# Fitting a nanobody around a carrier domain's tryptophan

A lone tryptophan sits in a loop of our target, a carrier domain-containing protein from Alphaproteobacteria. Its broad ring offers a binder something to lean on, its backbone offers hydrogen bonds, and nearby helices add a patch of greasy side chains. The binder is a 126-residue nanobody. However believable they look, all the structures and binding effects here are computed rather than measured.

Target sequence: MQPDAIYPQLGEIFREVFADPSLVITPDTKSSDISGWDSGRMIELIVAAETEFGIRFTTRDVDGMAKVADFVRLIAQKTGSAP

Starting nanobody: EVQLLESGGGLVQPGGSLRLSCAASGFTSMFAVLSWVRQAPGKGPEWVSGIEEGNGNTYYADSVQGRFTISRDNSKNTLYLQMNSLRAEDTAVYYCARTFFVLDDSGNLKGEVISRGQGTLVTVSS

Co-folded model of the target and the binder:
Amino acid sequence: MQPDAIYPQLGEIFREVFADPSLVITPDTKSSDISGWDSGRMIELIVAAETEFGIRFTTRDVDGMAKVADFVRLIAQKTGSAP
Amino acid sequence: EVQLLESGGGLVQPGGSLRLSCAASGFTSMFAVLSWVRQAPGKGPEWVSGIEEGNGNTYYADSVQGRFTISRDNSKNTLYLQMNSLRAEDTAVYYCARTFFVLDDSGNLKGEVISRGQGTLVTVSS
């Protein structure tokens, strides 16, 4: 799946998880940029992305997600190689 | 490269207090929580407490809630665990760790250790 298709879908996931229809993600968005970030929201984001894109993340994947661009890169990688 | 180095372990009597320190640098993941994890002899790892990068939210396992306090000094890149009202069952090797939360196959919350230091031993014994 191409990054330019991933960003809109991931952006909608973020808005739903944080209940903030004005929230906009960019490639440089970090956890510190988002009001209301907590462990529940982190879990919801990961689960929603796994469900939406039909993928699973490893511990190494999560460790590599410093910003939204890394999240998108991993989604693109896993949807490009999923059966 | 992230480095995690624990210190401050030792022998303490039940009811006593101890403060653990961890030098932690290079931590930038959106989803990782800087944590203390412990492993008692003959048991698997148990997540104890965590603190989020950036917003500073703290989390505790039920077994330590109200007795342990996690904190972080960002100017020194140092994570602390203040342990009060220590009990014999708190005896373990304590690791400074990067963790994240996932759901297991049954839908239950599970903490996953991404990386950890070499550990510091805490012994609670009279």
């Amino acid at each position: 799946m191409q990054p330019d298709a991933i960003y809109p879908q991931l952006g909608e996931i973020f808005r739903e998880v944080f209940a903030d229809p004005s929230l906009v993600i960019t490639p440089d968005t970090k956890s510190s940029d988002i009001s209301g970030w907590d462990s529940g929201r982190m879990i919801e984001l990961i689960v929603a992305a796994e469900t939406e894109f039909g993928i699973r993340f490893t511990t190494r994947d999560v460790d590599g997600m410093a910003k939204v661009a890394d999240f998108v890169r991993l989604i693109a990688q896993k949807t490009g190689s999923a059966p | 490269e992230v480095q995690l180095l624990e210190s401050g372990g030792g022998l303490v009597q039940p009811g006593g207090s101890l403060r653990l320190s961890c030098a932690a640098s290079g931590f930038t993941s959106m989803f990782a929580v800087l944590s203390w994890v412990r492993q008692a002899p003959g048991k698997g790892p148990e997540w104890v407490s965590g603190i989020e990068e950036g917003n500073g939210n703290t989390y505790y396992a039920d077994s330590v809630q109200g007795r342990f306090t996690i904190s972080r000094d960002n100017s020194k890149n140092t994570l602390y665990l203040q342990m009060n009202s220590l009990r014999a069952e708190d005896t373990a090797v304590y690791y400074c760790a990067r963790t994240f939360f996932v759901l297991d196959d049954s839908g239950n919350l599970k903490g996953e250790v991404i990386s950890r230091g070499q550990g510091t031993l805490v012994t609670v014994s009279s």

Residues are numbered sequentially along each chain, with no antibody numbering scheme. At the start, all three binding loops engage. In CDR1, Met30 and Phe31 rest against the target's Trp37 and its nonpolar neighbours. CDR2 hydrogen-bonds to the target's backbone at Trp37 and Ser39, while CDR3 reaches helical target residues including Ile43, Val62 and Asp63.

Each step applies one or more swaps to the best design so far, the incumbent, and compares the result with it.

## Step 1: S29R

Carrying S29R, the modelled complex appears less stable than the incumbent. Ser29, in the binder's CDR1, hydrogen-bonds to the backbone of the target's Val62 and rests against Asp63. An arginine near an aspartate sounds attractive, but this variant has no reliable pose to show a pairing. The long side chain may not fit where serine does.

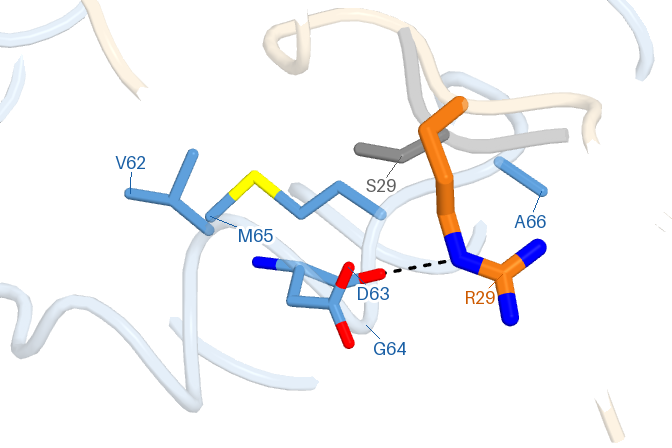
S29R beside target residues Val62 through Ala66, with the old side chain in gray, the new one in orange and the target's residues in blue. Only one of the repeated predictions is pictured each time, with dashes for its possible hydrogen bonds; the description keeps to bonds found in a majority of the models.

## Step 2: S29K

If S29K is introduced, binding is predicted to weaken. Where the lysine would sit is uncertain. Like arginine, it is long and flexible, and probably a poor substitute for a small hydroxyl held close to the backbone of the target's Val62. The binder keeps Ser29.

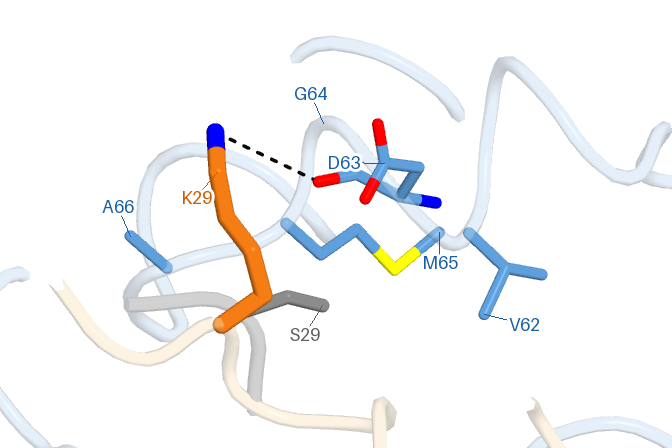
S29K near the target's Val62, Asp63 and Met65.

## Step 3: S29Q+I114N

S29Q+I114N is computed to be unfavorable for binding. The binder's Ser29 and, in CDR3, Ile114 both lie against the target's Asp63. Glutamine lengthens the first side chain and asparagine makes the second polar. With no trustworthy pose and two swaps at once, the loss cannot be assigned to either.

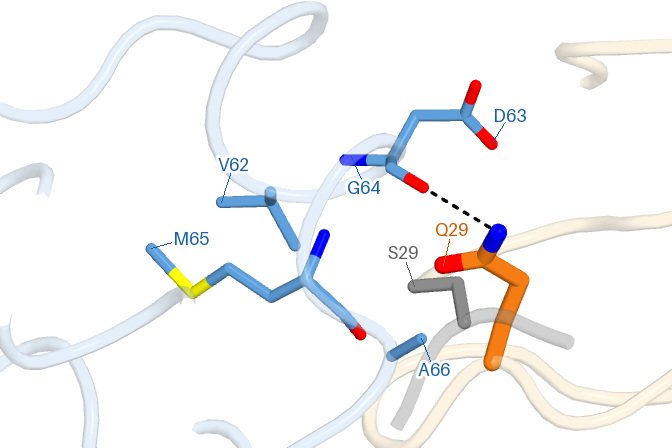
The S29Q swap, with the target's Val62 through Ala66.

## Step 4: R98Y

Modelling R98Y suggests poorer binding to the target. Arg98, at the base of CDR3, forms a salt bridge with the target's Asp63. The tyrosine cannot be placed with confidence, but a neutral ring has no charge to offer that carboxylate, which likely explains the cost. The starting design remains the incumbent.

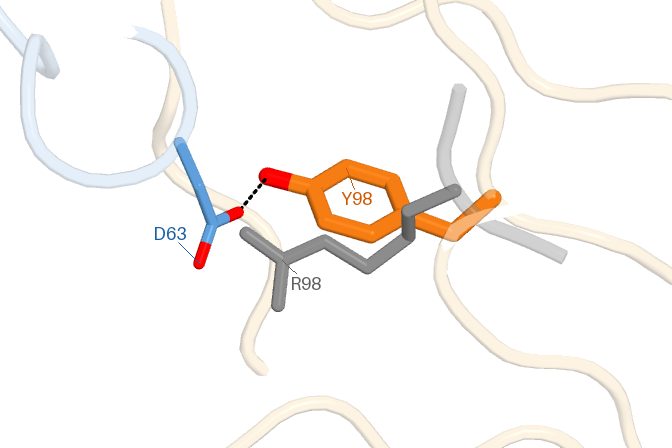
R98Y and the target's Asp63.

## Step 5: E52H

For the E52H variant, predicted affinity improves greatly. In CDR2, Glu52 lies against the target's Asp38 and Met42 and hydrogen-bonds to the Ser39 backbone. Histidine keeps the Met42 contact, and both touches and hydrogen-bonds to the target's Trp37. The binder's Met30 also gains contact with the target's Ser31 and Phe71.

A plausible reading is that the swap removes repulsion between two neighbouring acids while supplying a ring that suits the tryptophan. E52H is carried forward.

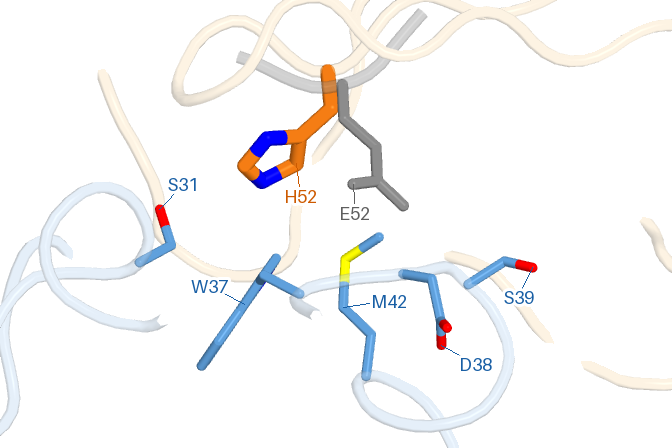
E52H among the target's Ser31, Trp37, Asp38, Ser39 and Met42.

## Step 6: I114L

I114L is likely a setback for predicted binding. In the new incumbent, Ile114 sits against the target's Thr59 and Asp63, and leucine touches the same pair, so the contacts do not explain the drop. Isoleucine branches closer to the backbone, and that shape may fit better here.

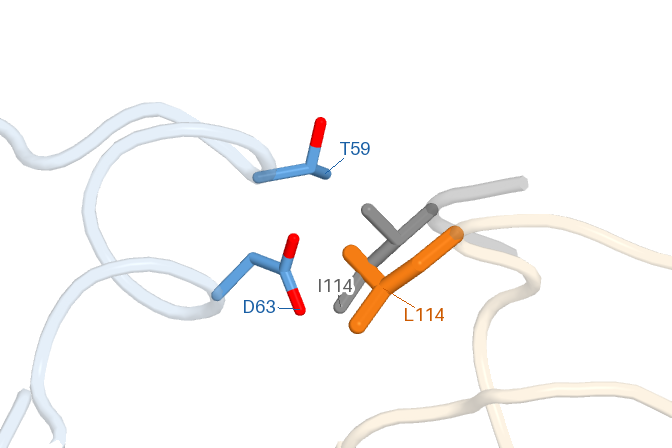
I114L beside the target's Thr59 and Asp63.

## Step 7: T28Y+S29F

With T28Y+S29F, the computed complex looks far less stable than the incumbent. In CDR1, Thr28 only grazes the target's Ala66, while Ser29 makes its hydrogen bond to the target's Val62 backbone. Two aromatic rings add considerable bulk, and phenylalanine has no hydroxyl for that bond. Crowding is a reasonable guess, though there is no dependable pose to confirm it.

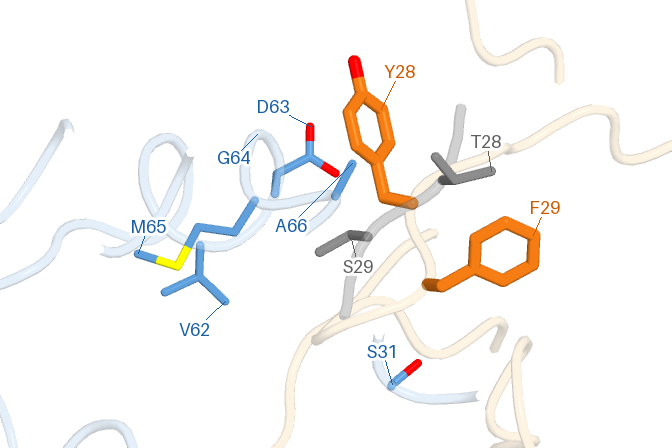
T28Y+S29F, with the target's Ser31 and Val62 through Ala66.

## Step 8: Y59D

Put Y59D into the binder, and binding is expected to weaken sharply. Tyr59 in CDR2 rests on the target's Ser39 and hydrogen-bonds to its backbone, whereas aspartate hardly reaches it. Elsewhere, the binder's Met30 loses the target's Met65 and Phe71, and the binder's Phe100 loses the target's Thr59. Aspartate is probably too short, and its charge may be unwelcome near the target's Asp38.

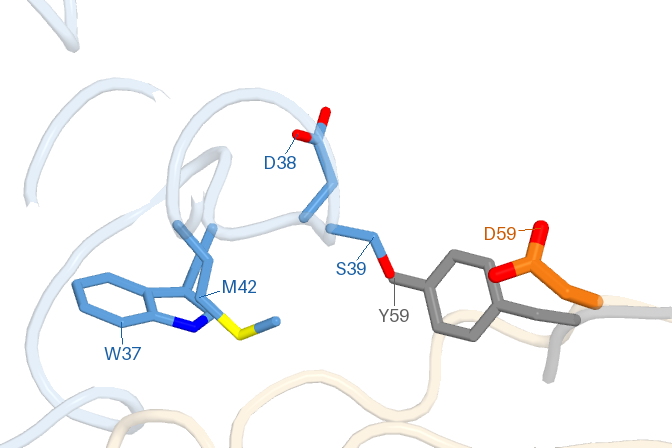
Y59D facing the target's Trp37, Asp38, Ser39 and Met42.

## Step 9: T28I

T28I is predicted to be roughly neutral for binding. Isoleucine brushes the target's Ala66 as lightly as threonine does, as one might expect at the rim of an interface. The binder's Met30 slips away from the target's Lys30 and Phe71, and its Ile114 from the target's Thr59, at no evident cost. The incumbent keeps Thr28.

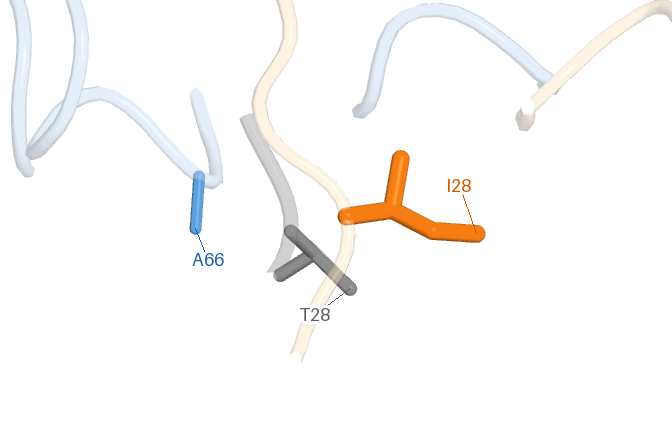
T28I next to the target's Ala66.

## Step 10: L109R

The prediction for L109R suggests better binding. In the incumbent, Leu109 of CDR3 leans on the target's Ser39, and arginine turns that contact into a hydrogen bond. A polar partner plausibly suits the serine better than a hydrocarbon does. Although the binder's Ser29 loses its contact with the target's Asp63, the variant becomes the incumbent, now carrying E52H+L109R.

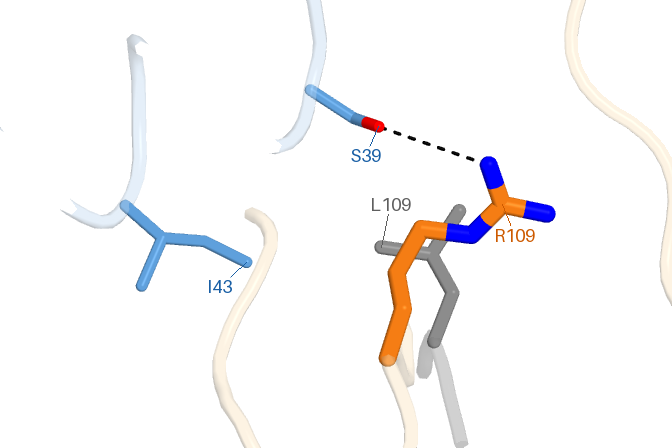
L109R with the target's Ser39 and Ile43.

## Step 11: I114S

For the I114S variant, computed affinity declines steeply. The binder's Ile114 sits against the target's Thr59 and Asp63, while the smaller serine scarcely meets either. The binder's Ser29 regains its contact with Asp63, but that does not rescue the design. Position 114 seems to need nonpolar bulk, even though its partners are polar residues.

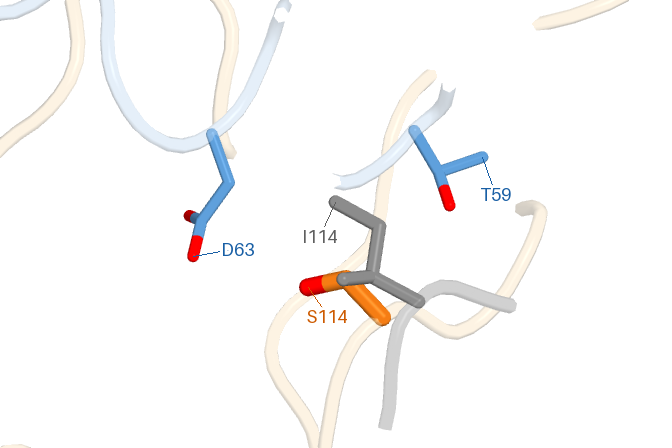
I114S opposite the target's Thr59 and Asp63.

## Step 12: G54L

G54L is a likely setback in the model. Gly54 in CDR2 just skims the target's Ser31 and Ser32, and leucine does no more. The binder's Ser29 again picks up the target's Asp63. These contacts offer no clear cause, though a large greasy side chain with little to bury against may sit poorly in this loop.

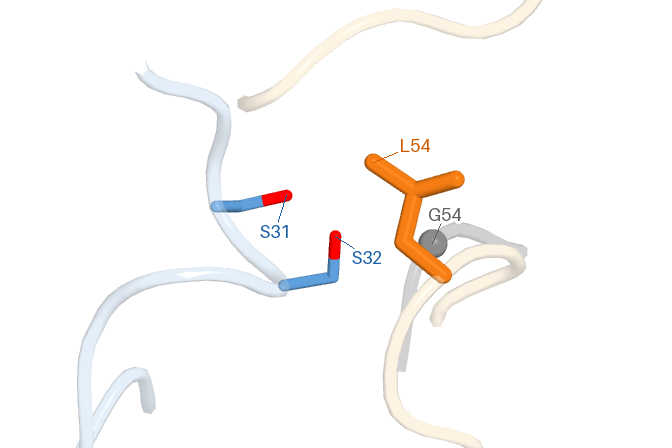
G54L near the target's Ser31 and Ser32.

## Step 13: M30L+G54S

Carrying M30L+G54S, the predicted complex appears more stable than the incumbent. The binder's Leu30 preserves methionine's backbone hydrogen bonds to the target's Trp37 and Met65, and still nestles against those residues, Ser31 and Lys67. It gives up the target's Val68 and adds Lys30, Ala66 and Phe71. The binder's Ser54, like glycine, makes only glancing contact with the target's Ser31 and Ser32.

Nearby, the binder's Thr28 settles onto the target's Ala66, and its Ser29 loses the hydrogen bond to the target's Val62. The visible changes cluster around position 30, but this step alone cannot divide the credit. Both swaps join the incumbent.

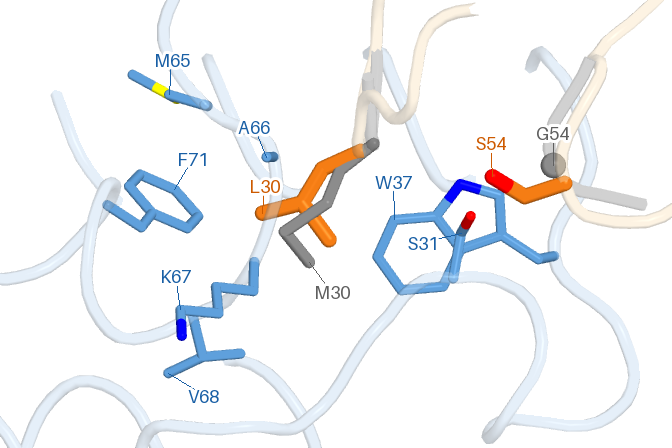
M30L+G54S, with target residues including Ser31, Trp37, Met65, Ala66 and Phe71.

## Step 14: Y59I

If Y59I is introduced, predicted binding becomes much weaker. The binder's Tyr59 now lies across the target's Asp38, Ser39 and Met42, still bonded to the Ser39 backbone. The isoleucine variant yields no reliable pose. Since an acidic and a nonpolar replacement both fare badly, the site probably depends on tyrosine's long ring and the hydrogen bond it delivers.

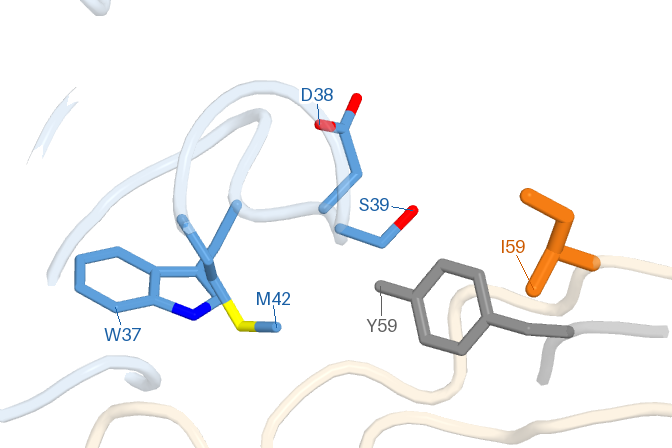
Y59I beside the target's Trp37, Asp38, Ser39 and Met42.

## Step 15: R109Q+I114R

R109Q+I114R is strongly unfavorable for modelled binding. In the incumbent's CDR3, Arg109 hydrogen-bonds to the target's Ser39 and Ile114 rests on the target's Asp63. In principle glutamine could keep the bond and the new arginine could pair with the acid, but the structure is too uncertain to show either. One swap or both may be responsible.

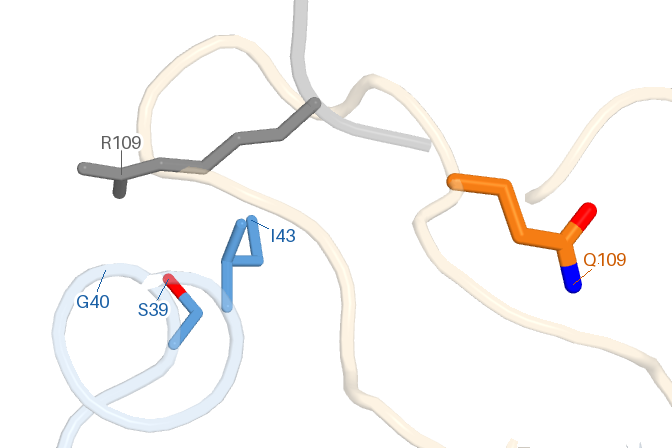
R109Q, with the variant laid onto the earlier design's pose, near the target's Ser39, Gly40 and Ile43.

## Step 16: R98K

Modelling R98K points to poorer binding. Lysine retains the salt bridge to the target's Asp63, but farther away the binder's Thr28 loses the target's Ala66 and its His52 loses the target's Met42. Taken with R98Y, this suggests that positive charge is only part of the requirement. Arginine's broad, flat tip may hold the interface in a better position.

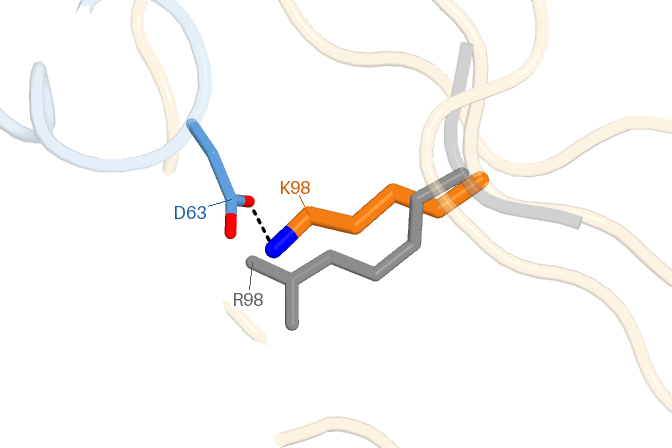
R98K facing the target's Asp63.

## Step 17: L30M

For the L30M variant, predicted affinity falls sharply. Methionine keeps the backbone hydrogen bonds and reaches the target's Phe14 and Val68, but no longer sits against Lys30, Met65 or Phe71. The binder's Thr28 also leaves the target's Ala66. Gains elsewhere do not compensate: the binder's Ser29 recovers the target's Val62 and Asp63, and its Ser54 hydrogen-bonds to the target's Ser31.

Because Ser54 stays in place, this comparison isolates position 30 and supports leucine as the useful swap in step 13. Its compact, branched shape may fill the hollow better. Leu30 stays.

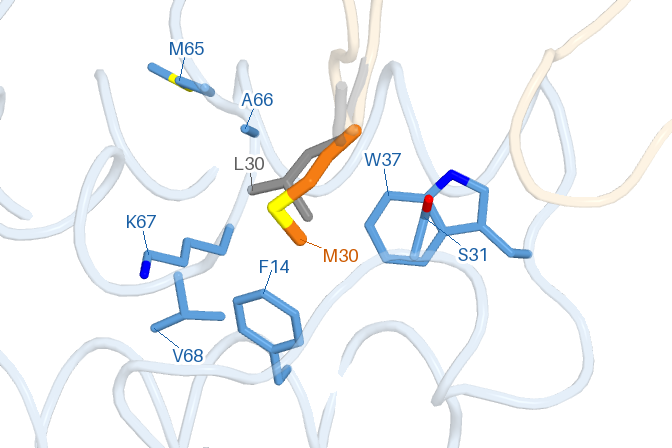
L30M among target residues including Phe14, Trp37, Met65 and Val68.

## Step 18: F31W

F31W is expected to be a major setback. Phe31 in CDR1 is surrounded by the target's Trp37, Met42, Leu45, Ile46, Val62, Met65 and Phe71, a thoroughly hydrophobic pocket. No convincing pose emerges with tryptophan. The simplest inference is that phenylalanine already fills the space and a double ring is too large.

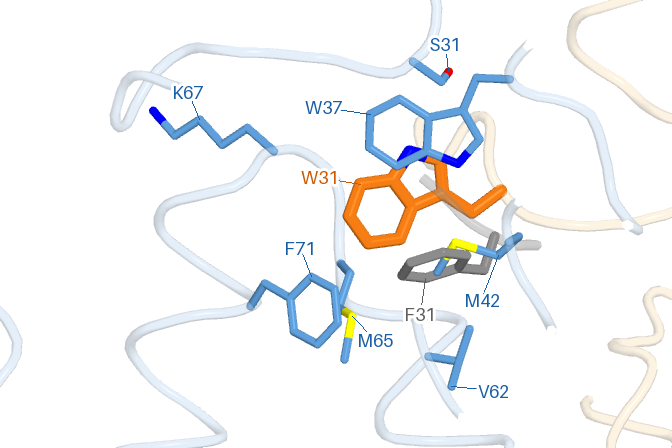
F31W with target residues including Trp37, Met42, Val62, Met65 and Phe71.

## Step 19: V113S+I114Y

With V113S+I114Y, the modelled complex appears much less stable than the incumbent. In CDR3, Val113 lightly brushes the target's Thr59 and Ile114 lies on the target's Asp63. Replacing two adjacent branched, nonpolar residues with a small polar one and a large ring could reshape the loop. The pose is uncertain, however, and the two effects cannot be separated.

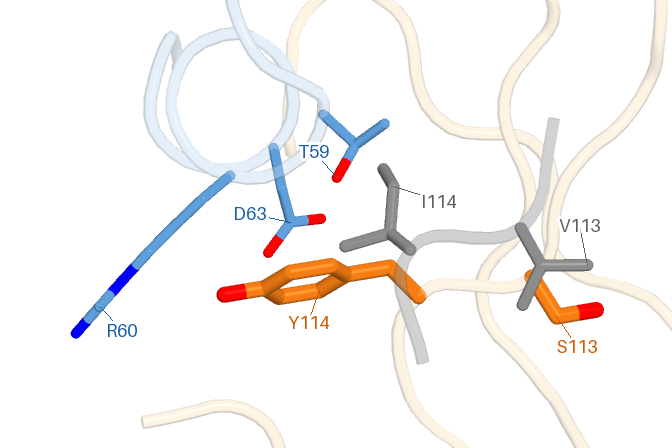
V113S+I114Y beside the target's Thr59, Arg60 and Asp63.

## The final design

The best design overall is the incumbent from step 13. It carries M30L+E52H+G54S+L109R and is predicted to bind far better than the start, with a confidently modelled interface.

Final nanobody: EVQLLESGGGLVQPGGSLRLSCAASGFTSLFAVLSWVRQAPGKGPEWVSGIHESNGNTYYADSVQGRFTISRDNSKNTLYLQMNSLRAEDTAVYYCARTFFVLDDSGNRKGEVISRGQGTLVTVSS

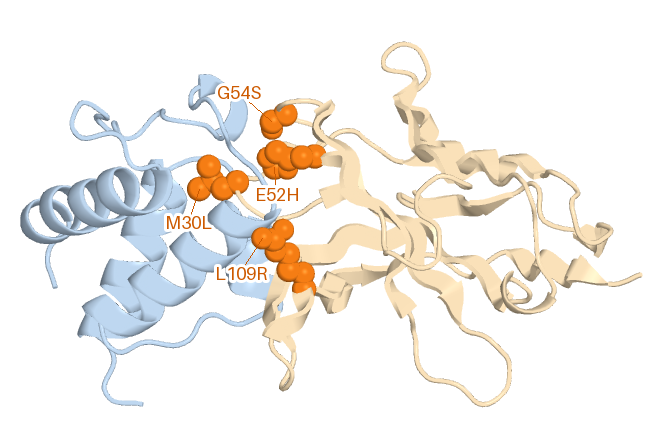
The whole final complex, with the target in pale blue, the binder in pale orange and the side chains of M30L+E52H+G54S+L109R as orange spheres.

## What this target wants from a binder

The predictions favor a closely fitted hydrophobic core from CDR1, with Leu30 and Phe31 against the target's Trp37, Met65 and Phe71. Shape matters here, since methionine at 30 and tryptophan at 31 both fare much worse. Beside them, the favored residue at 29 is a small serine, which in the final model hydrogen-bonds to the target's Met65 backbone.

Around that core, the predictions favor well-placed polar groups. The binder's His52 ends up bonded to the target's Ser31 and resting on Met42. The binder's Tyr59 and Arg109 both hydrogen-bond to the target's Ser39, while its Arg98 and Ile114 meet the target's Asp63 with a salt bridge and a branched nonpolar surface. Other binder contacts go untested: Asn55 and Asn57 bond to the target's Trp37 backbone, and Phe100, Phe101 and Leu103 cover the target's helices around Val62 and Ile43.

On the binder, the predictions argue against acids at 52 or 59 near the target's Asp38, long or bulky side chains at 29, leucine at 54 and a small polar residue at 114. They also counsel care with conservative swaps, because lysine at 98 and leucine at 114 keep the same partners and still weaken predicted binding.